# Fitting an antibody to a charged patch on an AsnC regulator

How do you grip a surface where acidic and basic side chains sit side by side? A charge that attracts one residue can repel its neighbor, and any polar group buried without a partner pays for the water it loses. That is the problem posed by this site on an AsnC family transcriptional regulator from Chloroflexota, possibly one domain of the protein.

Target sequence: MPIKAYILVETSVGQTLTVVDTIRGFEGIDIVDVVTGPYDIIAIFHAKDMTEIGTLVTEKIHNVDGVLRAVTCIATGN

Starting antibody Fv: VH: EVQLQESGTELVKPGASVKISCKASGYEFTNRLMHWVKQRPEQGLEWIGYIFPDRGSAKYNEKFKVKATLTADQSSSTAYMQLNSLTSEDSAVYFCKRRINAEYYEDYWGQGTTLTVSS VL: DIELTQSPSSLSASLGGKVTITCKASQDVLYIRGWYQHKPGKGPRLLIHYGDDLQPGIPSRFRGSGSGRDYSFSISNLEGGDIATYYCLQYYTGRTFGGGTKLEIK

The predicted pose of the binder on its target:
Amino acid sequence: MPIKAYILVETSVGQTLTVVDTIRGFEGIDIVDVVTGPYDIIAIFHAKDMTEIGTLVTEKIHNVDGVLRAVTCIATGN
Amino acid sequence: EVQLQESGTELVKPGASVKISCKASGYEFTNRLMHWVKQRPEQGLEWIGYIFPDRGSAKYNEKFKVKATLTADQSSSTAYMQLNSLTSEDSAVYFCKRRINAEYYEDYWGQGTTLTVSS
Amino acid sequence: DIELTQSPSSLSASLGGKVTITCKASQDVLYIRGWYQHKPGKGPRLLIHYGDDLQPGIPSRFRGSGSGRDYSFSISNLEGGDIATYYCLQYYTGRTFGGGTKLEIK
Repeated sequence: MPIKAYILVETSVGQTLTVVDTIRGFEGIDIVDVVTGPYDIIAIFHAKDMTEIGTLVTEKIHNVDGVLRAVTCIATGN
Repeated sequence: EVQLQESGTELVKPGASVKISCKASGYEFTNRLMHWVKQRPEQGLEWIGYIFPDRGSAKYNEKFKVKATLTADQSSSTAYMQLNSLTSEDSAVYFCKRRINAEYYEDYWGQGTTLTVSS
Repeated sequence: DIELTQSPSSLSASLGGKVTITCKASQDVLYIRGWYQHKPGKGPRLLIHYGDDLQPGIPSRFRGSGSGRDYSFSISNLEGGDIATYYCLQYYTGRTFGGGTKLEIK
């Protein structure tokens, strides 16, 4: 079974929708929502393994202009 | 239960435009990408682009950026692709497809829309 | 854009035999995300996802493997029904199909 992760993203002022559009194009990204609270975006990501999660975060999410901070929460089941 | 129903076969003249539809059911249409793919017998498969229906944001293969315009109607759960300035090179089968659902390893395609451009 | 170079572009093999198709990416893609079978008059059919995960109902004589830039796809115990064109697909960055491999069985 694929690993399900929630990616919580804080964005620069005025950059939230641009970041949303960029993140939506990444492989394994399922849902990307703009939210209220301490973060601006919650994304659902499905990965084959922990290597893919690490690659997504370090090589893709953190390189998006307008991303200030990202936290990865691994789903532990339903 | 995911189903993608495309519009039927189109026969059009060069220079015209056509709008192909893809009606989705069985999943949350607004929050998911819809892809479009072109199939020609001797050219194989080519990715055209995708659209995210909630805001209509789309991304295109550079080859198709001028040729195709992707739109979506959330209320009818329908994605559209308009093809402009048709030539014989646009004669093909066009598929809408759901992004591969990694959670269930599912890949859903429409039945295809055959477009014939003839003078 | 990432280019996928499929080899060979066509091949001919005997019933019951084995063929191997390769797909080389122009840069590291982590995984080839799909191997598709395309028969004339039908829509494409996904056979393998994540480079090696067989789709439900696909026989185990179809296999995928590889990592980084180098991926392969094989069909063992070839049957007449395997006559098709086969494509790899990546969507690590952008969306790219390989050029296709036309399989003939004699």

H: and L: mark the antibody's heavy and light chains, each numbered sequentially, and unprefixed residues belong to the target. Each variant is compared with the baseline, the best design so far. All structures and binding effects are computed and would need experiments to confirm them.

## H:Arg55Tyr + L:Tyr31Val + L:Arg33Ala

Problem: Does this variant hold the target any differently?

Solution: Yes, its predicted hold is far weaker, with no reliable pose. In the baseline, H:Arg55 in CDR-H2 pairs with Asp21. In CDR-L1, L:Arg33 pairs with Glu27 and Glu52, while L:Tyr31 hydrogen-bonds to Asp49. Removing so many partners for acidic residues is probably costly.

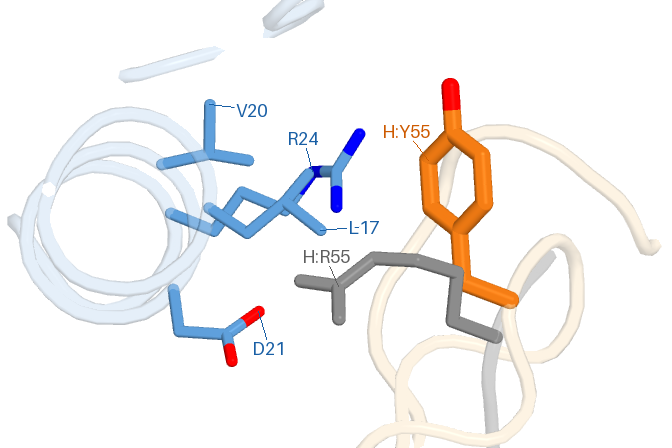
H:Arg55Tyr near Leu17, Asp21 and Arg24, with the old side chain gray, the new one orange and target residues blue. Here and below, any dashes link polar atoms that lie close in one sampled model; the description keeps to bonds found in a majority of the models.

## H:Asp54Glu + H:Arg99Lys

Problem: After these replacements, is binding more or less avid?

Solution: Far more avid, the prediction suggests, and this becomes the baseline. In CDR-H3, H:Arg99 has no steady contact, but lysine hydrogen-bonds to the backbone of Arg24, Phe26 and Ile29. Its compact ammonium group may suit the carbonyls where this helix ends. H:Ala102 also gains a backbone bond to Asp30, although H:Glu54 and H:Arg32 lose salt bridges to Arg24 and Asp30, respectively.

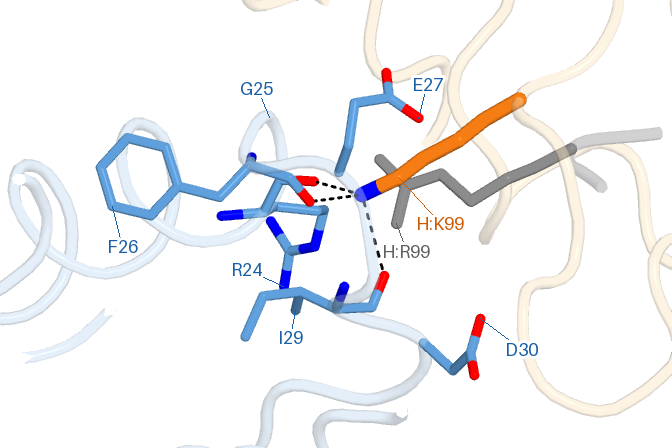
H:Arg99Lys beside target residues Arg24 through Asp30.

## H:Phe52Asp + H:Tyr105Leu + L:Arg95Leu

Problem: What's the binding outcome here?

Solution: A large predicted reduction. H:Asp52 trades packing on Arg24 for a salt bridge, but sits near the like-charged Asp21. In CDR-L3, L:Leu95 gives up arginine's bonds to Glu27 and the Gly25 backbone, and H:Leu105 loses a faint touch on Pro2. Their individual effects cannot be separated here.

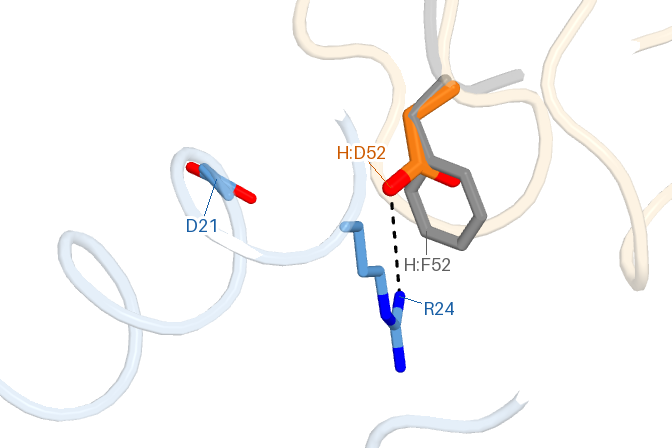
H:Phe52Asp beside Asp21 and Arg24.

## H:Phe52Glu + H:Lys99Asp + L:Leu30Thr

Problem: Does swapping these in change the hold?

Solution: Yes, the modelled hold drops sharply, and no dependable pose emerges. Aspartate cannot donate lysine's hydrogen bonds to backbone carbonyls, a plausible cause. The variant also replaces the phenylalanine against Arg24 and the leucine against Glu52 and Thr55.

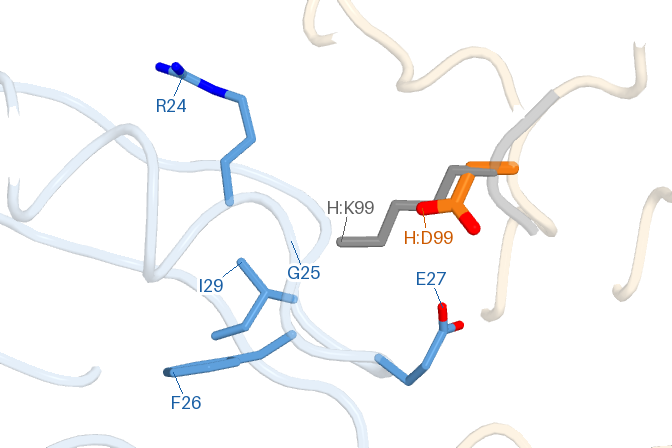
H:Lys99Asp laid onto the baseline pose, near Arg24, Phe26 and Ile29.

## H:Phe52Asp + H:Ala58Thr + L:Tyr92Phe

Problem: Does this combination bind more or less avidly?

Solution: More avidly, by prediction, so it is the new baseline. H:Asp52 and H:Glu54 both pair with Arg24, and H:Arg32 regains Asp30. L:Phe92 loses the hydroxyl bond to Glu59 but keeps its Thr55 packing and backbone bond to Lys60. H:Thr58 makes no steady contact. Aspartate at H:52 therefore seems insufficient to explain the earlier drop.

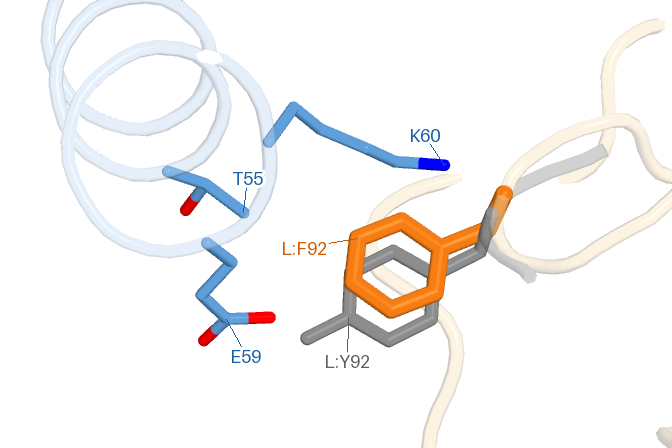
L:Tyr92Phe beside Thr55, Glu59 and Lys60.

## L:Asp53Glu + L:Tyr91Gly + L:Thr93Asp

Problem: What do these three do to binding?

Solution: They bring a predicted improvement and are carried forward. L:Glu53 in CDR-L2 keeps the Lys48 salt bridge, L:Gly91 gives up most packing on Glu27, and L:Asp93 only grazes Lys60, as threonine does. Extra negative charge near that lysine might help, but the contacts don't explain the gain.

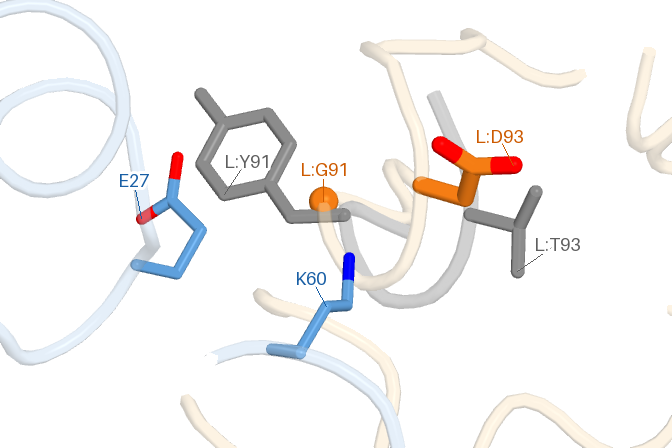
L:Tyr91Gly + L:Thr93Asp near Glu27 and Lys60.

## H:Arg55Leu + L:Asp93Glu

Problem: Does this pair hold on any differently?

Solution: Yes, it is predicted to lose hold. Leucine gives up arginine's Asp21 salt bridge and Leu17 packing, merely brushing the helix. L:Glu93 still grazes Lys60, so the lost arginine is the likelier cause.

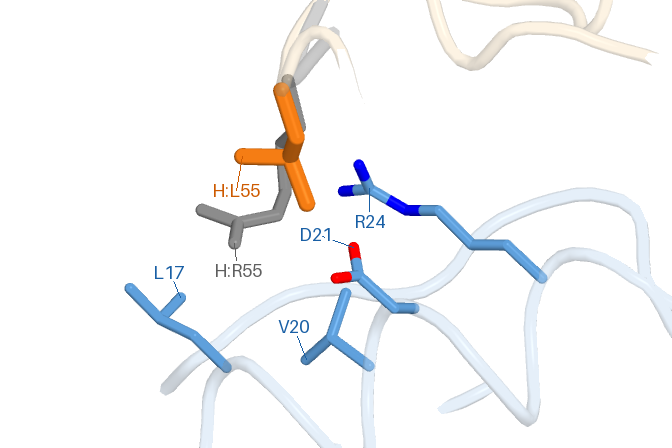
H:Arg55Leu beside Leu17, Val20, Asp21 and Arg24.

## L:Tyr31Trp + L:Tyr50Leu + L:Phe92Glu

Problem: Is binding now more or less avid?

Solution: Much less avid, in the model. L:Trp31 loses the hydrogen bond to Asp49, L:Leu50 loses the one to Glu52, and L:Glu92 leaves Thr55 and Lys60 for a backbone bond with Glu27. Tyrosine may suit this region because it both packs on Lys48 and donates a bond to a nearby acid.

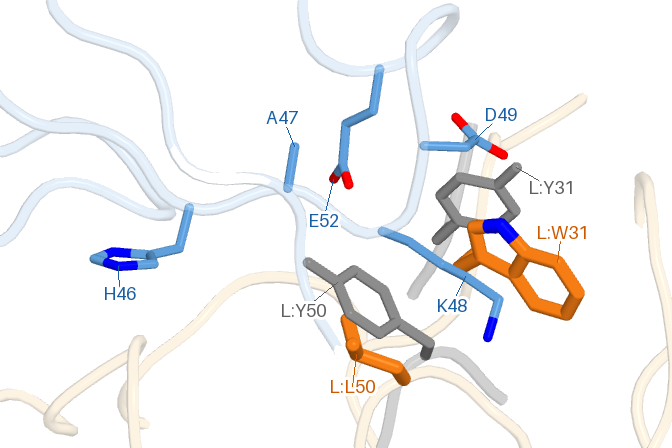
L:Tyr31Trp + L:Tyr50Leu around Lys48, Asp49 and Glu52.

## L:Phe92Tyr + L:Arg95Leu

Problem: What's the outcome for binding?

Solution: No meaningful predicted shift, so the baseline stays. Tyrosine restores the Glu59 hydrogen bond, while leucine drops the bonds to Gly25 and Glu27. These effects may cancel, or both may be small. Either way, L:Arg95 looks dispensable in this setting.

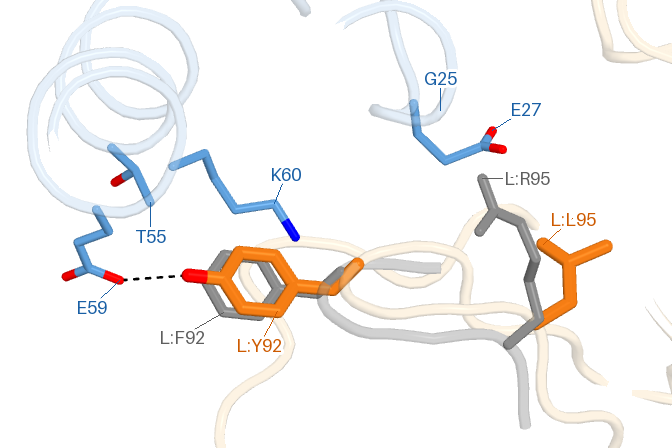
L:Phe92Tyr + L:Arg95Leu near Gly25, Glu27, Thr55, Glu59 and Lys60.

## H:Tyr50Gly + H:Tyr105Phe + L:Tyr50Leu

Problem: Does replacing these tyrosines alter the hold?

Solution: Yes, the computed hold is much poorer, and the pose is uncertain. H:Gly50 removes the ring lying on Gly25, and L:Leu50 lacks the hydroxyl that reaches Glu52. Both seem likelier causes than the change at H:105, which only skims Pro2.

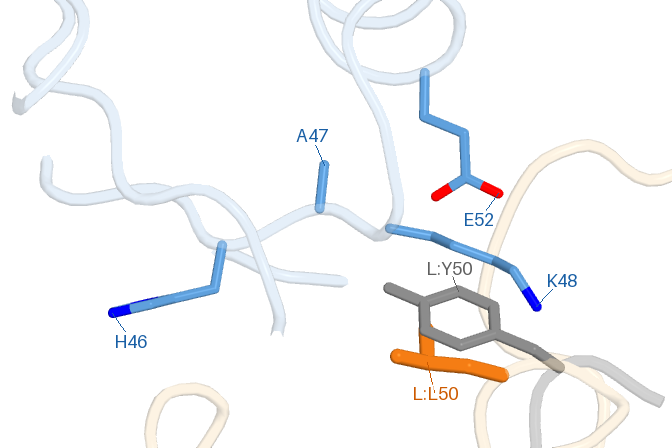
L:Tyr50Leu near His46, Lys48 and Glu52.

## H:Ile100Asn + L:Gly91Lys

Problem: Does this variant bind more or less avidly?

Solution: Far less avidly, it is predicted, without a convincing pose. Both original residues lightly touch Glu27, and H:Ile100 also grazes Asp30. Lysine might seem a natural partner for Glu27, and these sparse contacts don't explain the loss.

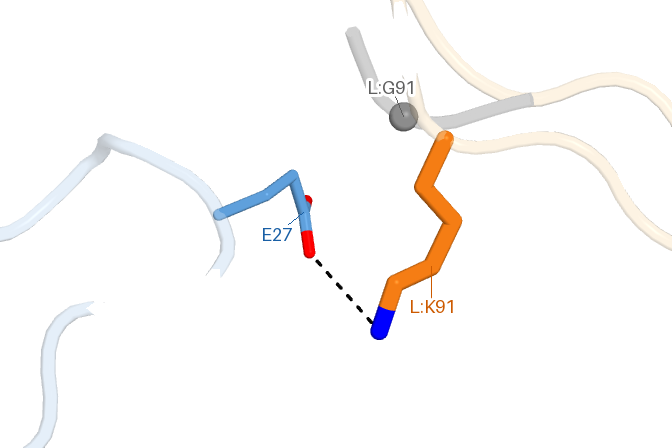
L:Gly91Lys beside Glu27.

## L:Tyr31Asp + L:Phe92Asn

Problem: How does binding respond to this pair?

Solution: With a large predicted reduction. L:Asp31 abandons Lys48 and Asp49 and sits against Glu52, where repulsion is likely. L:Asn92 loses the Thr55 packing and Lys60 bond. H:Lys99 also loses its bonds to Arg24 and Ile29, suggesting a wider disturbance.

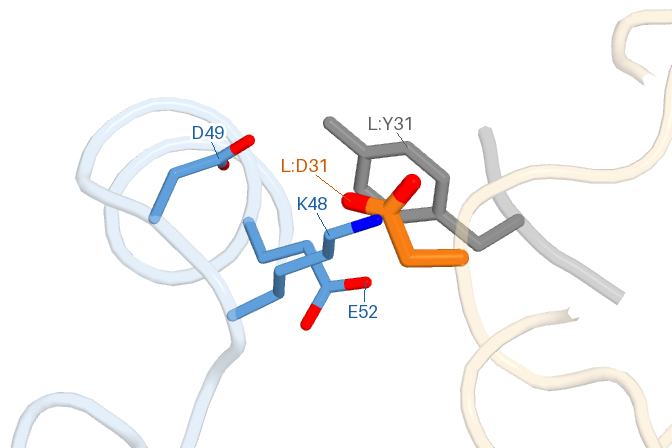
L:Tyr31Asp among Lys48, Asp49 and Glu52.

## H:Lys99Trp + L:Arg95His

Problem: With these swapped in, is the hold any different?

Solution: Yes, it is expected to weaken. Tryptophan loses all of lysine's backbone bonds and just brushes Glu27, while histidine keeps a hydrogen bond to that glutamate. Since L:Arg95 can be replaced in another setting, the missing lysine probably matters more.

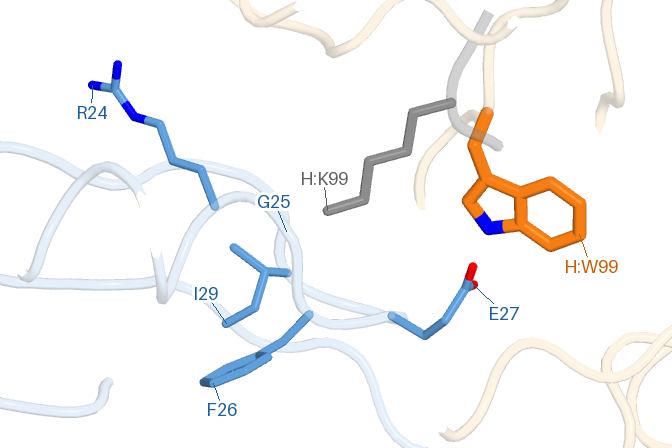
H:Lys99Trp beside Arg24, Phe26, Glu27 and Ile29.

## H:Arg32Lys + H:Tyr50Phe + H:Asp52Val

Problem: Do these make binding more or less avid?

Solution: Less avid, the calculation suggests. H:Phe50 still lies on Gly25, but H:Lys32 in CDR-H1 loses the Asp30 salt bridge and H:Val52 cannot pair with Arg24. The lost charge pairs are the likely cost.

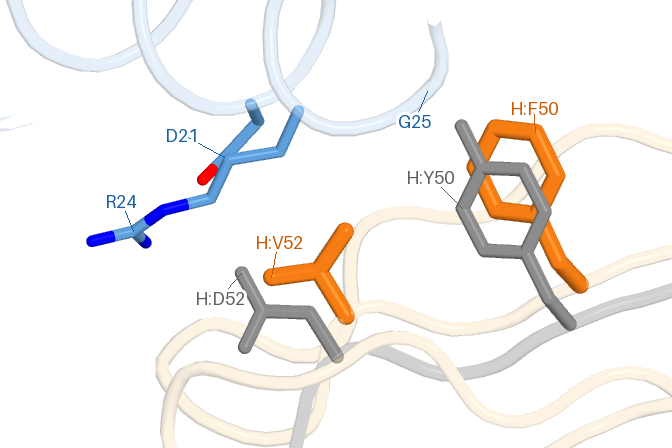
H:Asp52Val + H:Tyr50Phe near Asp21, Arg24 and Gly25.

## H:Arg32Lys + H:Glu103Tyr + L:Arg33Asn

Problem: What's the binding outcome of this trio?

Solution: A steep predicted reduction. H:Lys32 keeps the Asp30 bridge this time, and H:Tyr103 extends its packing from His46 to Met1 and Pro2. However, the short, neutral L:Asn33 loses the bridges to Glu27 and Glu52, and bonds to Asp49 and the Asp30 backbone disappear elsewhere. The added packing apparently cannot compensate.

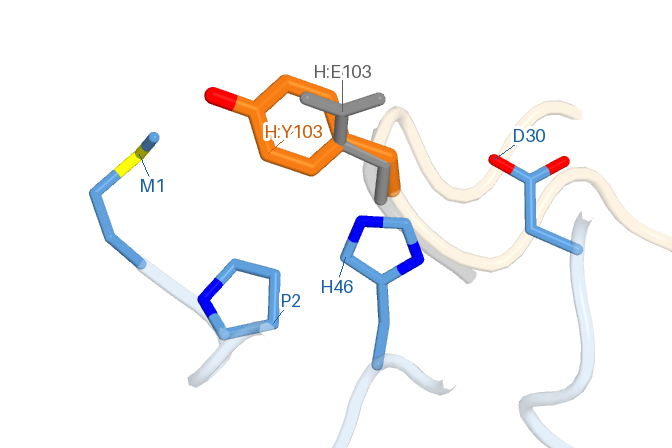
H:Glu103Tyr near Met1, Pro2, Asp30 and His46.

## H:Arg32Gly + L:Tyr31Met + L:Asp52His

Problem: Does the antibody hold on differently with these?

Solution: Yes, predicted binding falls steeply, with no trustworthy pose. The replacements remove the charged partner of Asp30, the hydroxyl serving Asp49 and one acid paired with Lys48. Any of these could contribute.

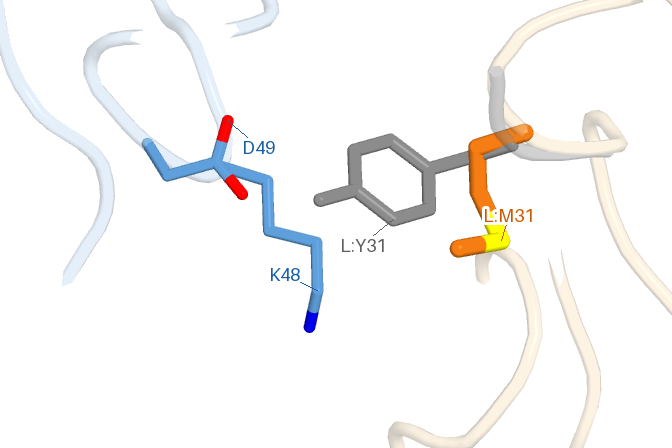
L:Tyr31Met laid onto the baseline pose, beside Lys48 and Asp49.

## H:Arg32Ala + H:Tyr50Leu + L:Tyr31Arg

Problem: Is this variant more or less avid?

Solution: Much less, by prediction, and its placement is unresolved. Alanine cannot pair with Asp30, and leucine offers Gly25 no flat ring. L:Arg31 could in principle reach Asp49, but might also repel Lys48.

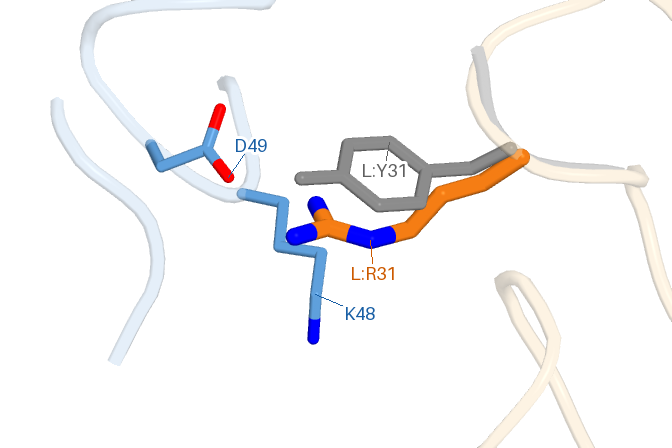
L:Tyr31Arg laid onto the baseline pose, beside Lys48 and Asp49.

## H:Arg32Gly + H:Glu103Ala + L:Tyr50Phe

Problem: What happens to binding with these replacements?

Solution: A predicted reduction. H:Ala103 still packs on His46, but H:Gly32 loses Asp30. L:Phe50 keeps its Lys48 packing while losing hydrogen bonds to Glu52 and the Lys48 backbone, and H:Lys99 slips from Arg24 and Phe26. Packing alone seems a poor substitute for these polar contacts.

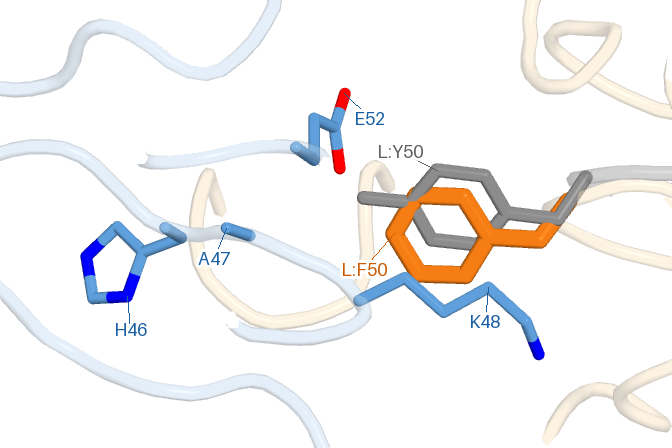
L:Tyr50Phe near His46, Lys48 and Glu52.

## What this target wants from a binder

The best design carries H:Phe52Asp + H:Asp54Glu + H:Ala58Thr + H:Arg99Lys + L:Asp53Glu + L:Tyr91Gly + L:Tyr92Phe + L:Thr93Asp. It is predicted to bind far better than the start, with a confidently modelled interface.

Final sequence: VH: EVQLQESGTELVKPGASVKISCKASGYEFTNRLMHWVKQRPEQGLEWIGYIDPERGSTKYNEKFKVKATLTADQSSSTAYMQLNSLTSEDSAVYFCKRKINAEYYEDYWGQGTTLTVSS VL: DIELTQSPSSLSASLGGKVTITCKASQDVLYIRGWYQHKPGKGPRLLIHYGDELQPGIPSRFRGSGSGRDYSFSISNLEGGDIATYYCLQGFDGRTFGGGTKLEIK

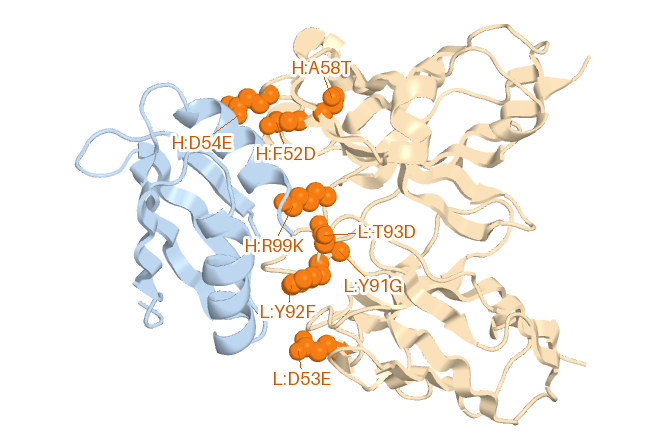
The final complex, with the target pale blue, the antibody pale orange and changed side chains as orange spheres.

Because replacements come in groups, individual preferences are inferences. The predictions favor lysine at H:99, bonding to the backbone of Arg24, Phe26 and Ile29. Around it they favor locally matched charges: arginines at H:32 for Asp30, H:55 for Asp21 and L:33 for Glu27 and Glu52, with acids at H:52 and H:54 for Arg24 and at L:52 and L:53 for Lys48.

They also favor tyrosines at L:31 and L:50, which combine Lys48 packing with hydrogen bonds to Asp49 and Glu52, and aromatic rings at H:50 over Gly25 and L:92 against Thr55. L:95 appears more forgiving.

The changes to avoid, by these predictions, are putting an acid at L:31 beside Glu52, shrinking those rings, and trading salt bridges or hydrogen bonds for hydrophobic bulk.